# Mutating a minibinder against a DUF2795 domain-containing protein

The target is a DUF2795 domain-containing protein from Actinomycetes.

Target sequence: MHSTTTIDRLRTALGDVGYPAAKEQLADHASRNNADEDTVHALRSIPEGVYGSFDEVLRAVPVDEQRDA

Starting binder: SKLSKAEVRRILNEIVIRGFKAARKDTAEGYREAIRLYELALEVHRRNLPEDDPEFAAYRRYFRNQLAQAKKELAAQ

Predicted starting complex, target first:
Amino acid sequence: MHSTTTIDRLRTALGDVGYPAAKEQLADHASRNNADEDTVHALRSIPEGVYGSFDEVLRAVPVDEQRDA
Amino acid sequence: SKLSKAEVRRILNEIVIRGFKAARKDTAEGYREAIRLYELALEVHRRNLPEDDPEFAAYRRYFRNQLAQAKKELAAQ
């Protein structure tokens, strides 16, 4: 199984983003921060909604395959 | 008649999404709509929450900043 991005890439791409943020705001911000295509794509693929923190975003982005879930 | 915190959060989240979509059009009409929405959000906040409610401080800051930016952008149109 693959991961399209990593926690470190997400943290870098969103390190200075302000919350609350809609997913489109997160993706636009990551693109302006020169995030790689996999990271921007992952952000565009999360559920529609408003995210209140980096932790909320991390829980929505598939960065690693879950075991024993 | 105060809304619950859950109802307020749902309304404010909808405004975050709709306001961003309106402003990203980068047109006078889009900025006017964003301004109307952000002013509504601040009114909903004022009517239903303490001014300094820590749970919603980030929302109040967000809407104040977005409102100021949208007004600046509208003036530049």

All structures and binding changes here are computational predictions, unconfirmed by measurement.

## Arg24Tyr and Ala58Ile

How does the starting binder respond to Arg24Tyr in helix 1 and Ala58Ile in helix 3?

Result: The mutant underperforms in silico. Ile58 rests against target Pro20, which alanine only grazes, but Tyr24 gives up arginine's salt bridge to target Asp28. The lost charge pair may outweigh the added packing. The starting binder remains the current lead.

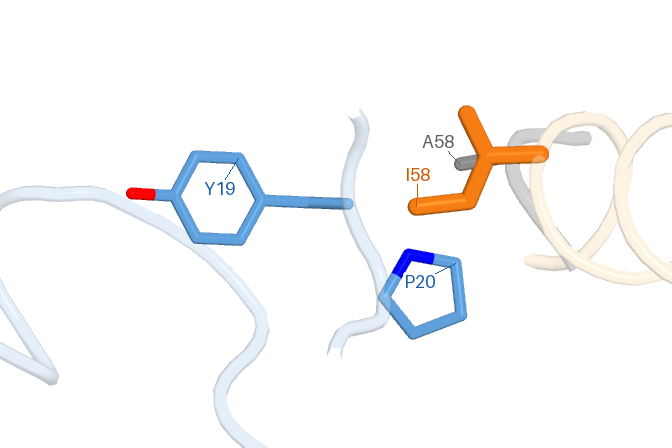
Ala58Ile near target Tyr19 and Pro20, with the old side chain gray, the new one orange and target residues blue. Dashes in these pictures mark polar contacts in a single prediction; a bond that most other predictions lack is treated as absent in the text.

## Tyr59Phe

What happens with Tyr59Phe in helix 3?

Result: The mutation is predicted to be deleterious. Either ring lies against target Pro20, so the contacts do not explain the preference for tyrosine.

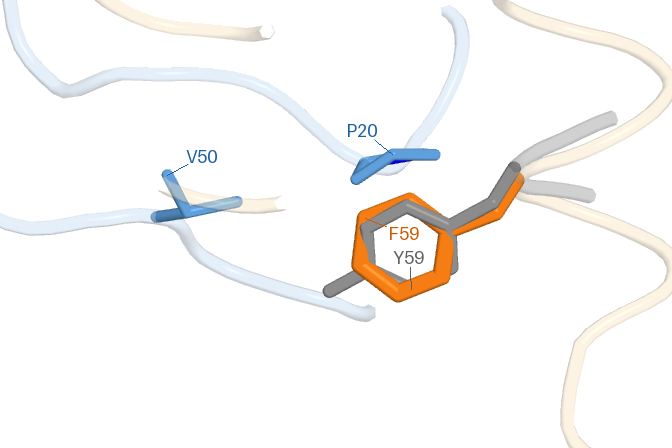
Tyr59Phe beside target Pro20 and Val50.

## Tyr59Glu and Tyr62Leu

How do Tyr59Glu and Tyr62Leu, both in helix 3, fare together?

Result: They underperform by a wide margin in silico. In the current lead, both tyrosines press on target Pro20, and Tyr62 hydrogen-bonds to target Gln25. The mutant cannot be placed reliably, so its contacts are unknown. Aromatic rings suit proline's surface, and losing them plausibly removes an anchor.

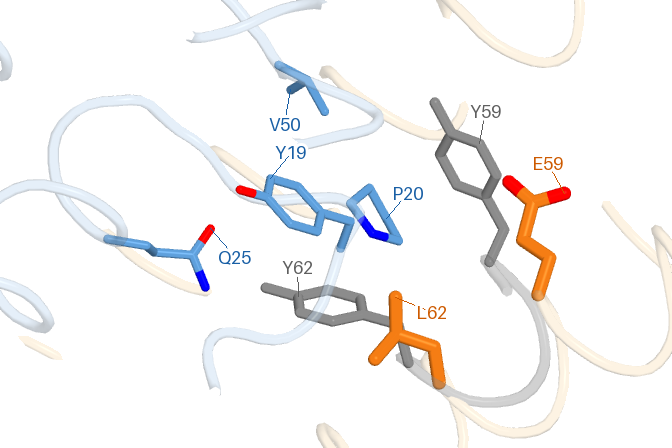
Tyr59Glu and Tyr62Leu laid onto the earlier pose, with target Tyr19, Pro20, Gln25 and Val50.

## Phe20Asn

What does Phe20Asn do in helix 1?

Result: It is predicted to be roughly neutral, and the current lead stays. Phe20 lies along target Glu24 and Gln25, whereas Asn20 only brushes Glu24. A new hydrogen bond from binder Asn13 to the backbone of target Glu48 may compensate.

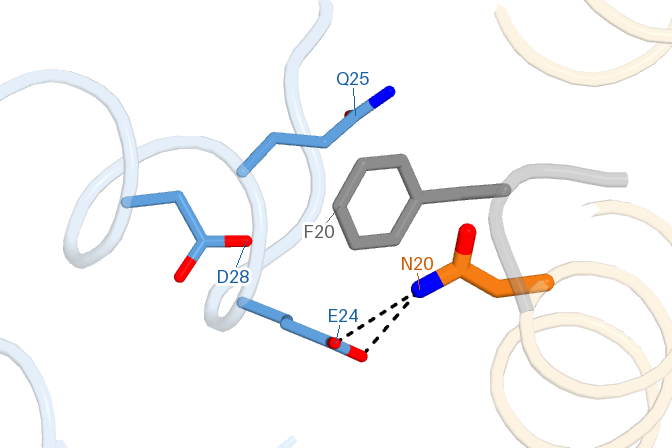
Phe20Asn with target Glu24, Gln25 and Asp28.

## Ile17Leu and Tyr59Met

What follows from pairing Ile17Leu in helix 1 with Tyr59Met in helix 3?

Result: The pair is predicted to be deleterious. Residue 17 moves from target Gly49 and Val50 to Glu24, and residue 59 from target Pro20 to Val50. A charged neighbor probably suits leucine poorly, though either mutation could be responsible.

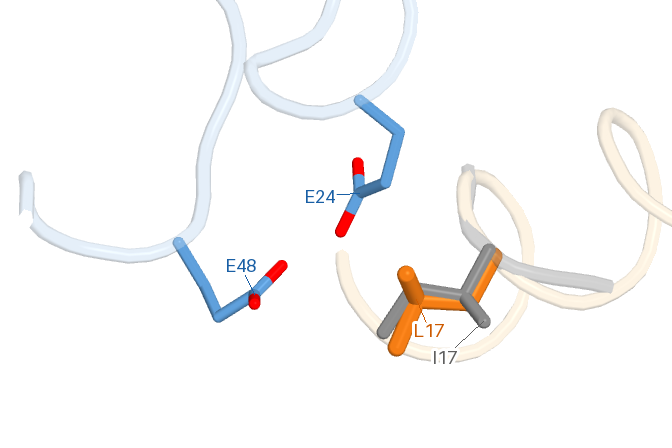
Ile17Leu near target Glu24 and Glu48, with the old binder laid onto the new pose.

## Lys21Arg

Lys21Arg exchanges one positive side chain for another in helix 1. What is the effect?

Result: The mutant outperforms in silico and becomes the current lead. Lys21 has no lasting contact with the target, while Arg21 leans on target Glu24 and forms salt bridges with Glu24 and Glu48. Its broad guanidinium group probably spans these carboxylates better than lysine's amine. The gain comes even though binder Arg24 loses its salt bridge to target Asp28.

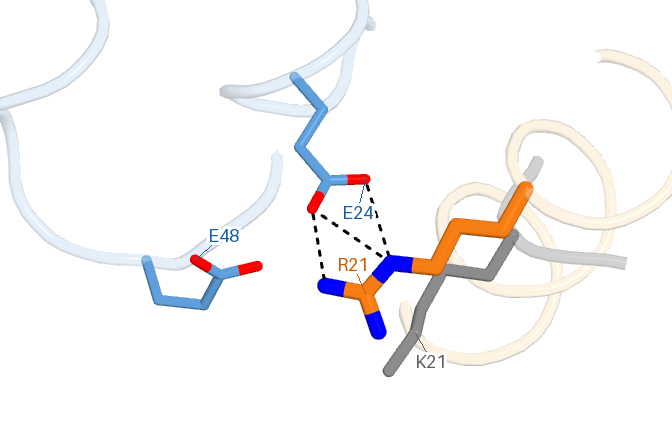
Lys21Arg with target Glu24 and Glu48.

## Phe20Ala and Tyr59Phe

With Arg21 carried forward, how do Phe20Ala and Tyr59Phe perform?

Result: In silico, the mutant greatly underperforms the current lead. Alanine loses the ring's contacts with target Glu24, Gln25 and Asp28, and residue 59 trades target Pro20 for Val50. The binder shifts, taking its Asn13, Val16 and Ile17 off Val50. New contacts, including binder Arg61 against target Pro20, apparently cannot compensate.

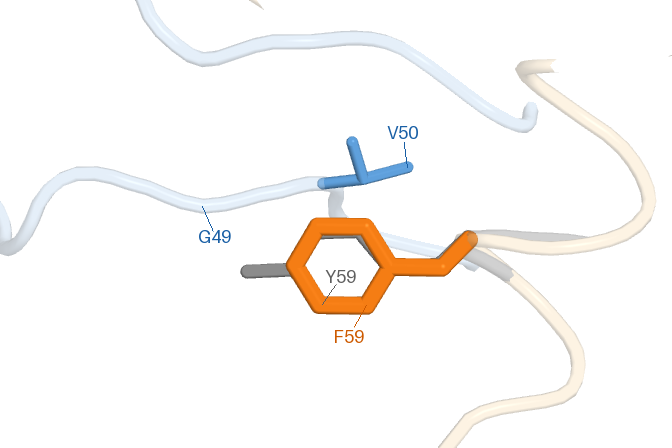
Tyr59Phe near target Gly49 and Val50, with the old binder laid onto the new pose.

## Phe20Val and Arg21Asp

What comes of the neighboring helix 1 mutations Phe20Val and Arg21Asp?

Result: Together they are predicted to be deleterious. Val20 reaches only target Gln25, and the negative Asp21 cannot replace arginine's salt bridges to target Glu24 and Glu48. In the altered pose, binder Arg24 pairs with target Asp28 again, but helix 1 lets go of target Val50.

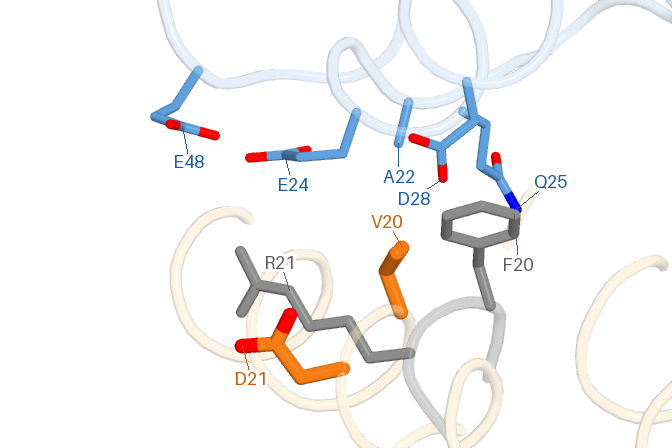
Phe20Val and Arg21Asp with target Ala22, Glu24, Gln25, Asp28 and Glu48.

## Phe20Ser and Tyr62Phe

How does a mutant carrying Phe20Ser and Tyr62Phe compare?

Result: It underperforms in silico. Ser20 merely skims target Glu24. Phe62 keeps target Pro20 and adds Ala22 and Val50, but has no hydroxyl to bond with Gln25. The binder repositions, and helix 1 leaves Val50. These losses seem to outweigh the restored salt bridge from binder Arg24 to target Asp28.

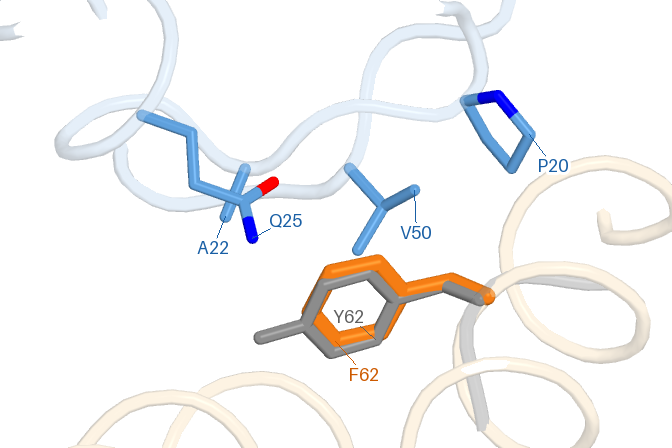
Tyr62Phe with target Pro20, Ala22, Gln25 and Val50, the old binder laid onto the new pose.

## Ile17Lys and Phe20Met

What do Ile17Lys and Phe20Met do in helix 1?

Result: The combination is predicted to be deleterious. Lys17 gives up target Val50 and only grazes Glu24 and Glu48, while Met20 retains just Glu24. As the pose changes, binder Arg21 loses its bridge to Glu24, although binder Arg24 regains target Asp28. Position 17 appears better used for nonpolar packing than for extra positive charge.

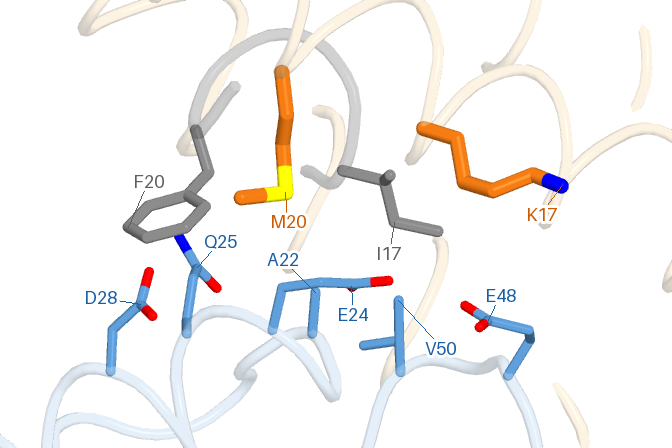
Ile17Lys and Phe20Met with target Ala22, Glu24, Gln25, Asp28, Glu48 and Val50.

## Arg21Lys and Arg24Asp

What is the outcome of Arg21Lys with Arg24Asp?

Result: This mutant is predicted to be strongly deleterious. Returning to lysine removes the salt bridges to target Glu24 and Glu48. Binder Arg24 makes little contact in the current lead, but aspartate there puts a negative charge near target Asp28, which probably adds repulsion.

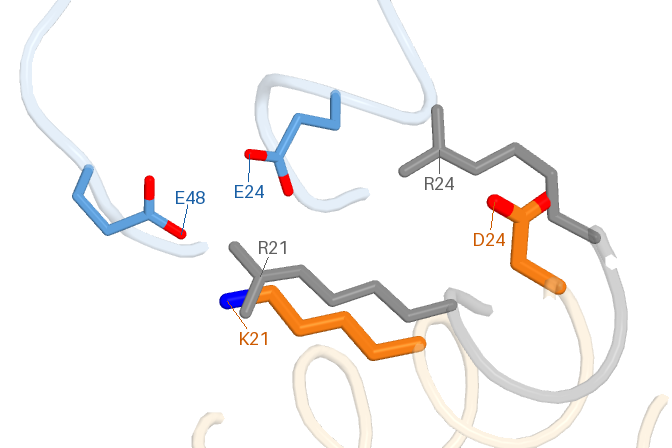
Arg21Lys and Arg24Asp with target Glu24 and Glu48.

## Ala58Gly

How does Ala58Gly in helix 3 fare?

Result: Glycine underperforms alanine in silico. Both sit at the fringe of target Tyr19 and Pro20, so the contacts offer no explanation. Glycine's flexibility may destabilize the helix.

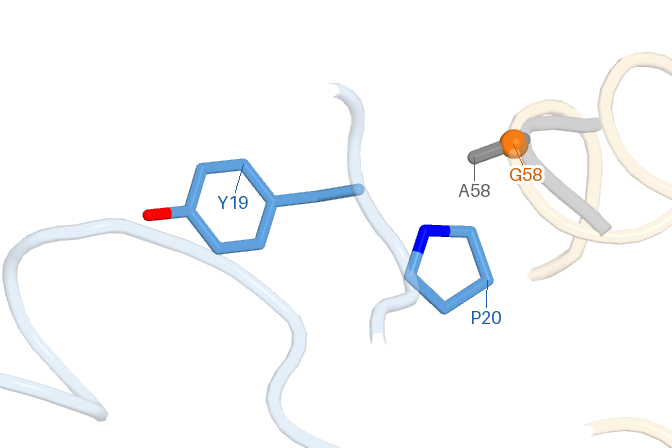
Ala58Gly beside target Tyr19 and Pro20.

## Ile17Glu and Arg24Met

What happens when helix 1 carries Ile17Glu and Arg24Met?

Result: The mutant underperforms heavily in silico. Glu17 leaves target Val50 for the edge of Glu24 and Glu48, where like charges may repel. Met24 loses arginine's faint contact with Glu24. The binder moves, its Asn13 and Val16 come off Val50, and its Arg21 no longer bridges to Glu24.

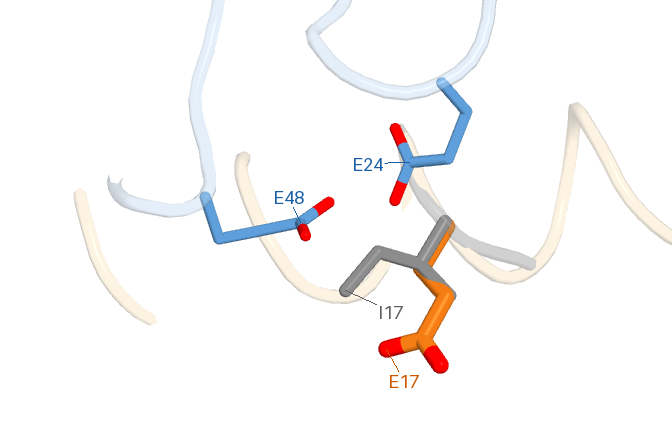
Ile17Glu near target Glu24 and Glu48, with the old binder laid onto the new pose.

## Val16Leu and Ile17Leu

Val16Leu and Ile17Leu keep two helix 1 positions nonpolar. How do they perform?

Result: They are predicted to be highly deleterious. Both side chains leave target Val50, Leu16 for target Ala22 and Leu17 for target Glu24. Binder Arg21 loses both salt bridges, and binder Tyr62 its hydrogen bond to target Gln25. The beta-branched shape of valine and isoleucine may matter here, beyond hydrophobicity.

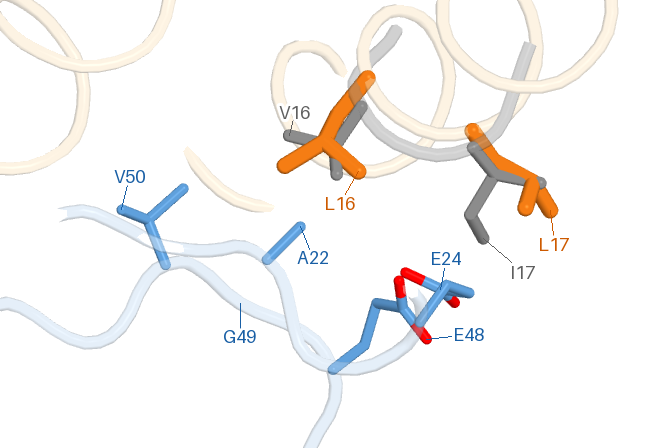
Val16Leu and Ile17Leu with target Ala22, Glu24, Glu48, Gly49 and Val50.

## Arg9Lys and Phe20Tyr

What is the effect of Arg9Lys with Phe20Tyr, both in helix 1?

Result: The pair is predicted to be beneficial, and both mutations enter the current lead. Tyr20 preserves the ring's packing against target Glu24, Gln25 and Asp28 and adds a hydrogen bond to Asp28. Binder Arg24 also recovers its salt bridge to Asp28. Neither residue at position 9 engages the target steadily, so tyrosine is the likelier cause, but no mutant isolates it.

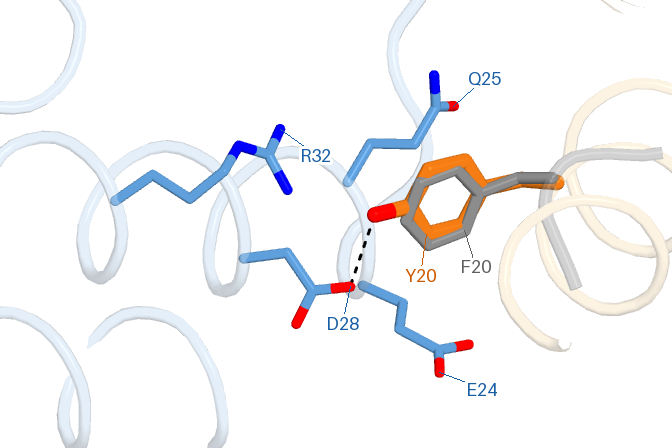
Phe20Tyr with target Glu24, Gln25, Asp28 and Arg32.

## Ala41Gly

What does Ala41Gly do in helix 2?

Result: It underperforms the current lead in silico. Neither residue holds a contact with the target, so the cause may be indirect, perhaps a less stable helix.

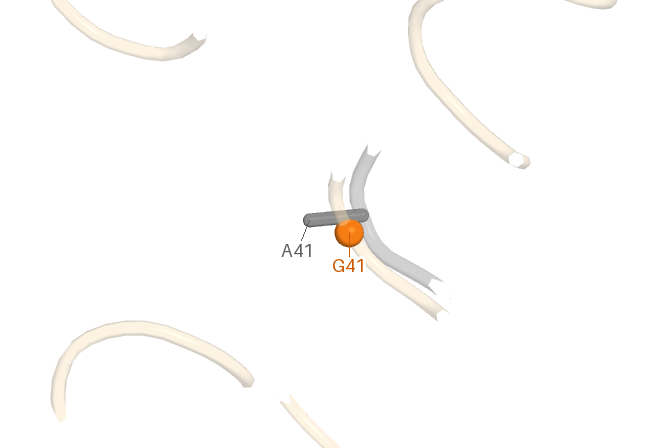
Ala41Gly, with no target residue near enough to draw.

## What this target wants from a binder

The best design carries Arg9Lys, Phe20Tyr and Lys21Arg, and far outperforms the starting binder in silico, with a confidently modelled interface.

Final binder: SKLSKAEVKRILNEIVIRGYRAARKDTAEGYREAIRLYELALEVHRRNLPEDDPEFAAYRRYFRNQLAQAKKELAAQ

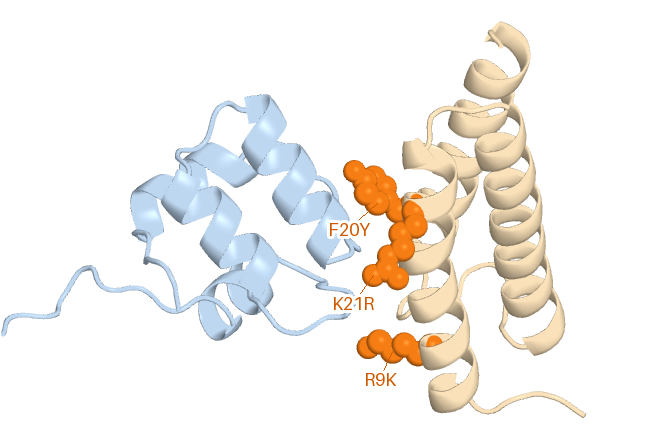
The final complex, with the target pale blue, the binder pale orange and the side chains that differ from the start as orange spheres.

The predictions favor a helix 1 that complements the target's acidic patch. Binder Arg21 bridges target Glu24 and Glu48, which lysine fails to do, and binder Arg24 pairs with target Asp28. Position 20 tolerates asparagine in the starting binder, but the best design has tyrosine, which both packs and hydrogen-bonds.

Against the target's loops, the predictions favor keeping binder Asn13 and the beta-branched Val16 and Ile17 on target Val50, and binder Tyr59 and Tyr62 on target Pro20, with Tyr62 bonding to target Gln25.

They disfavor phenylalanine at binder position 59 and glycine at 41 or 58. Judging only from double mutants, they also disfavor acidic residues at 17, 21 or 24, leucines at 16 and 17, and removing the two rings that meet target Pro20.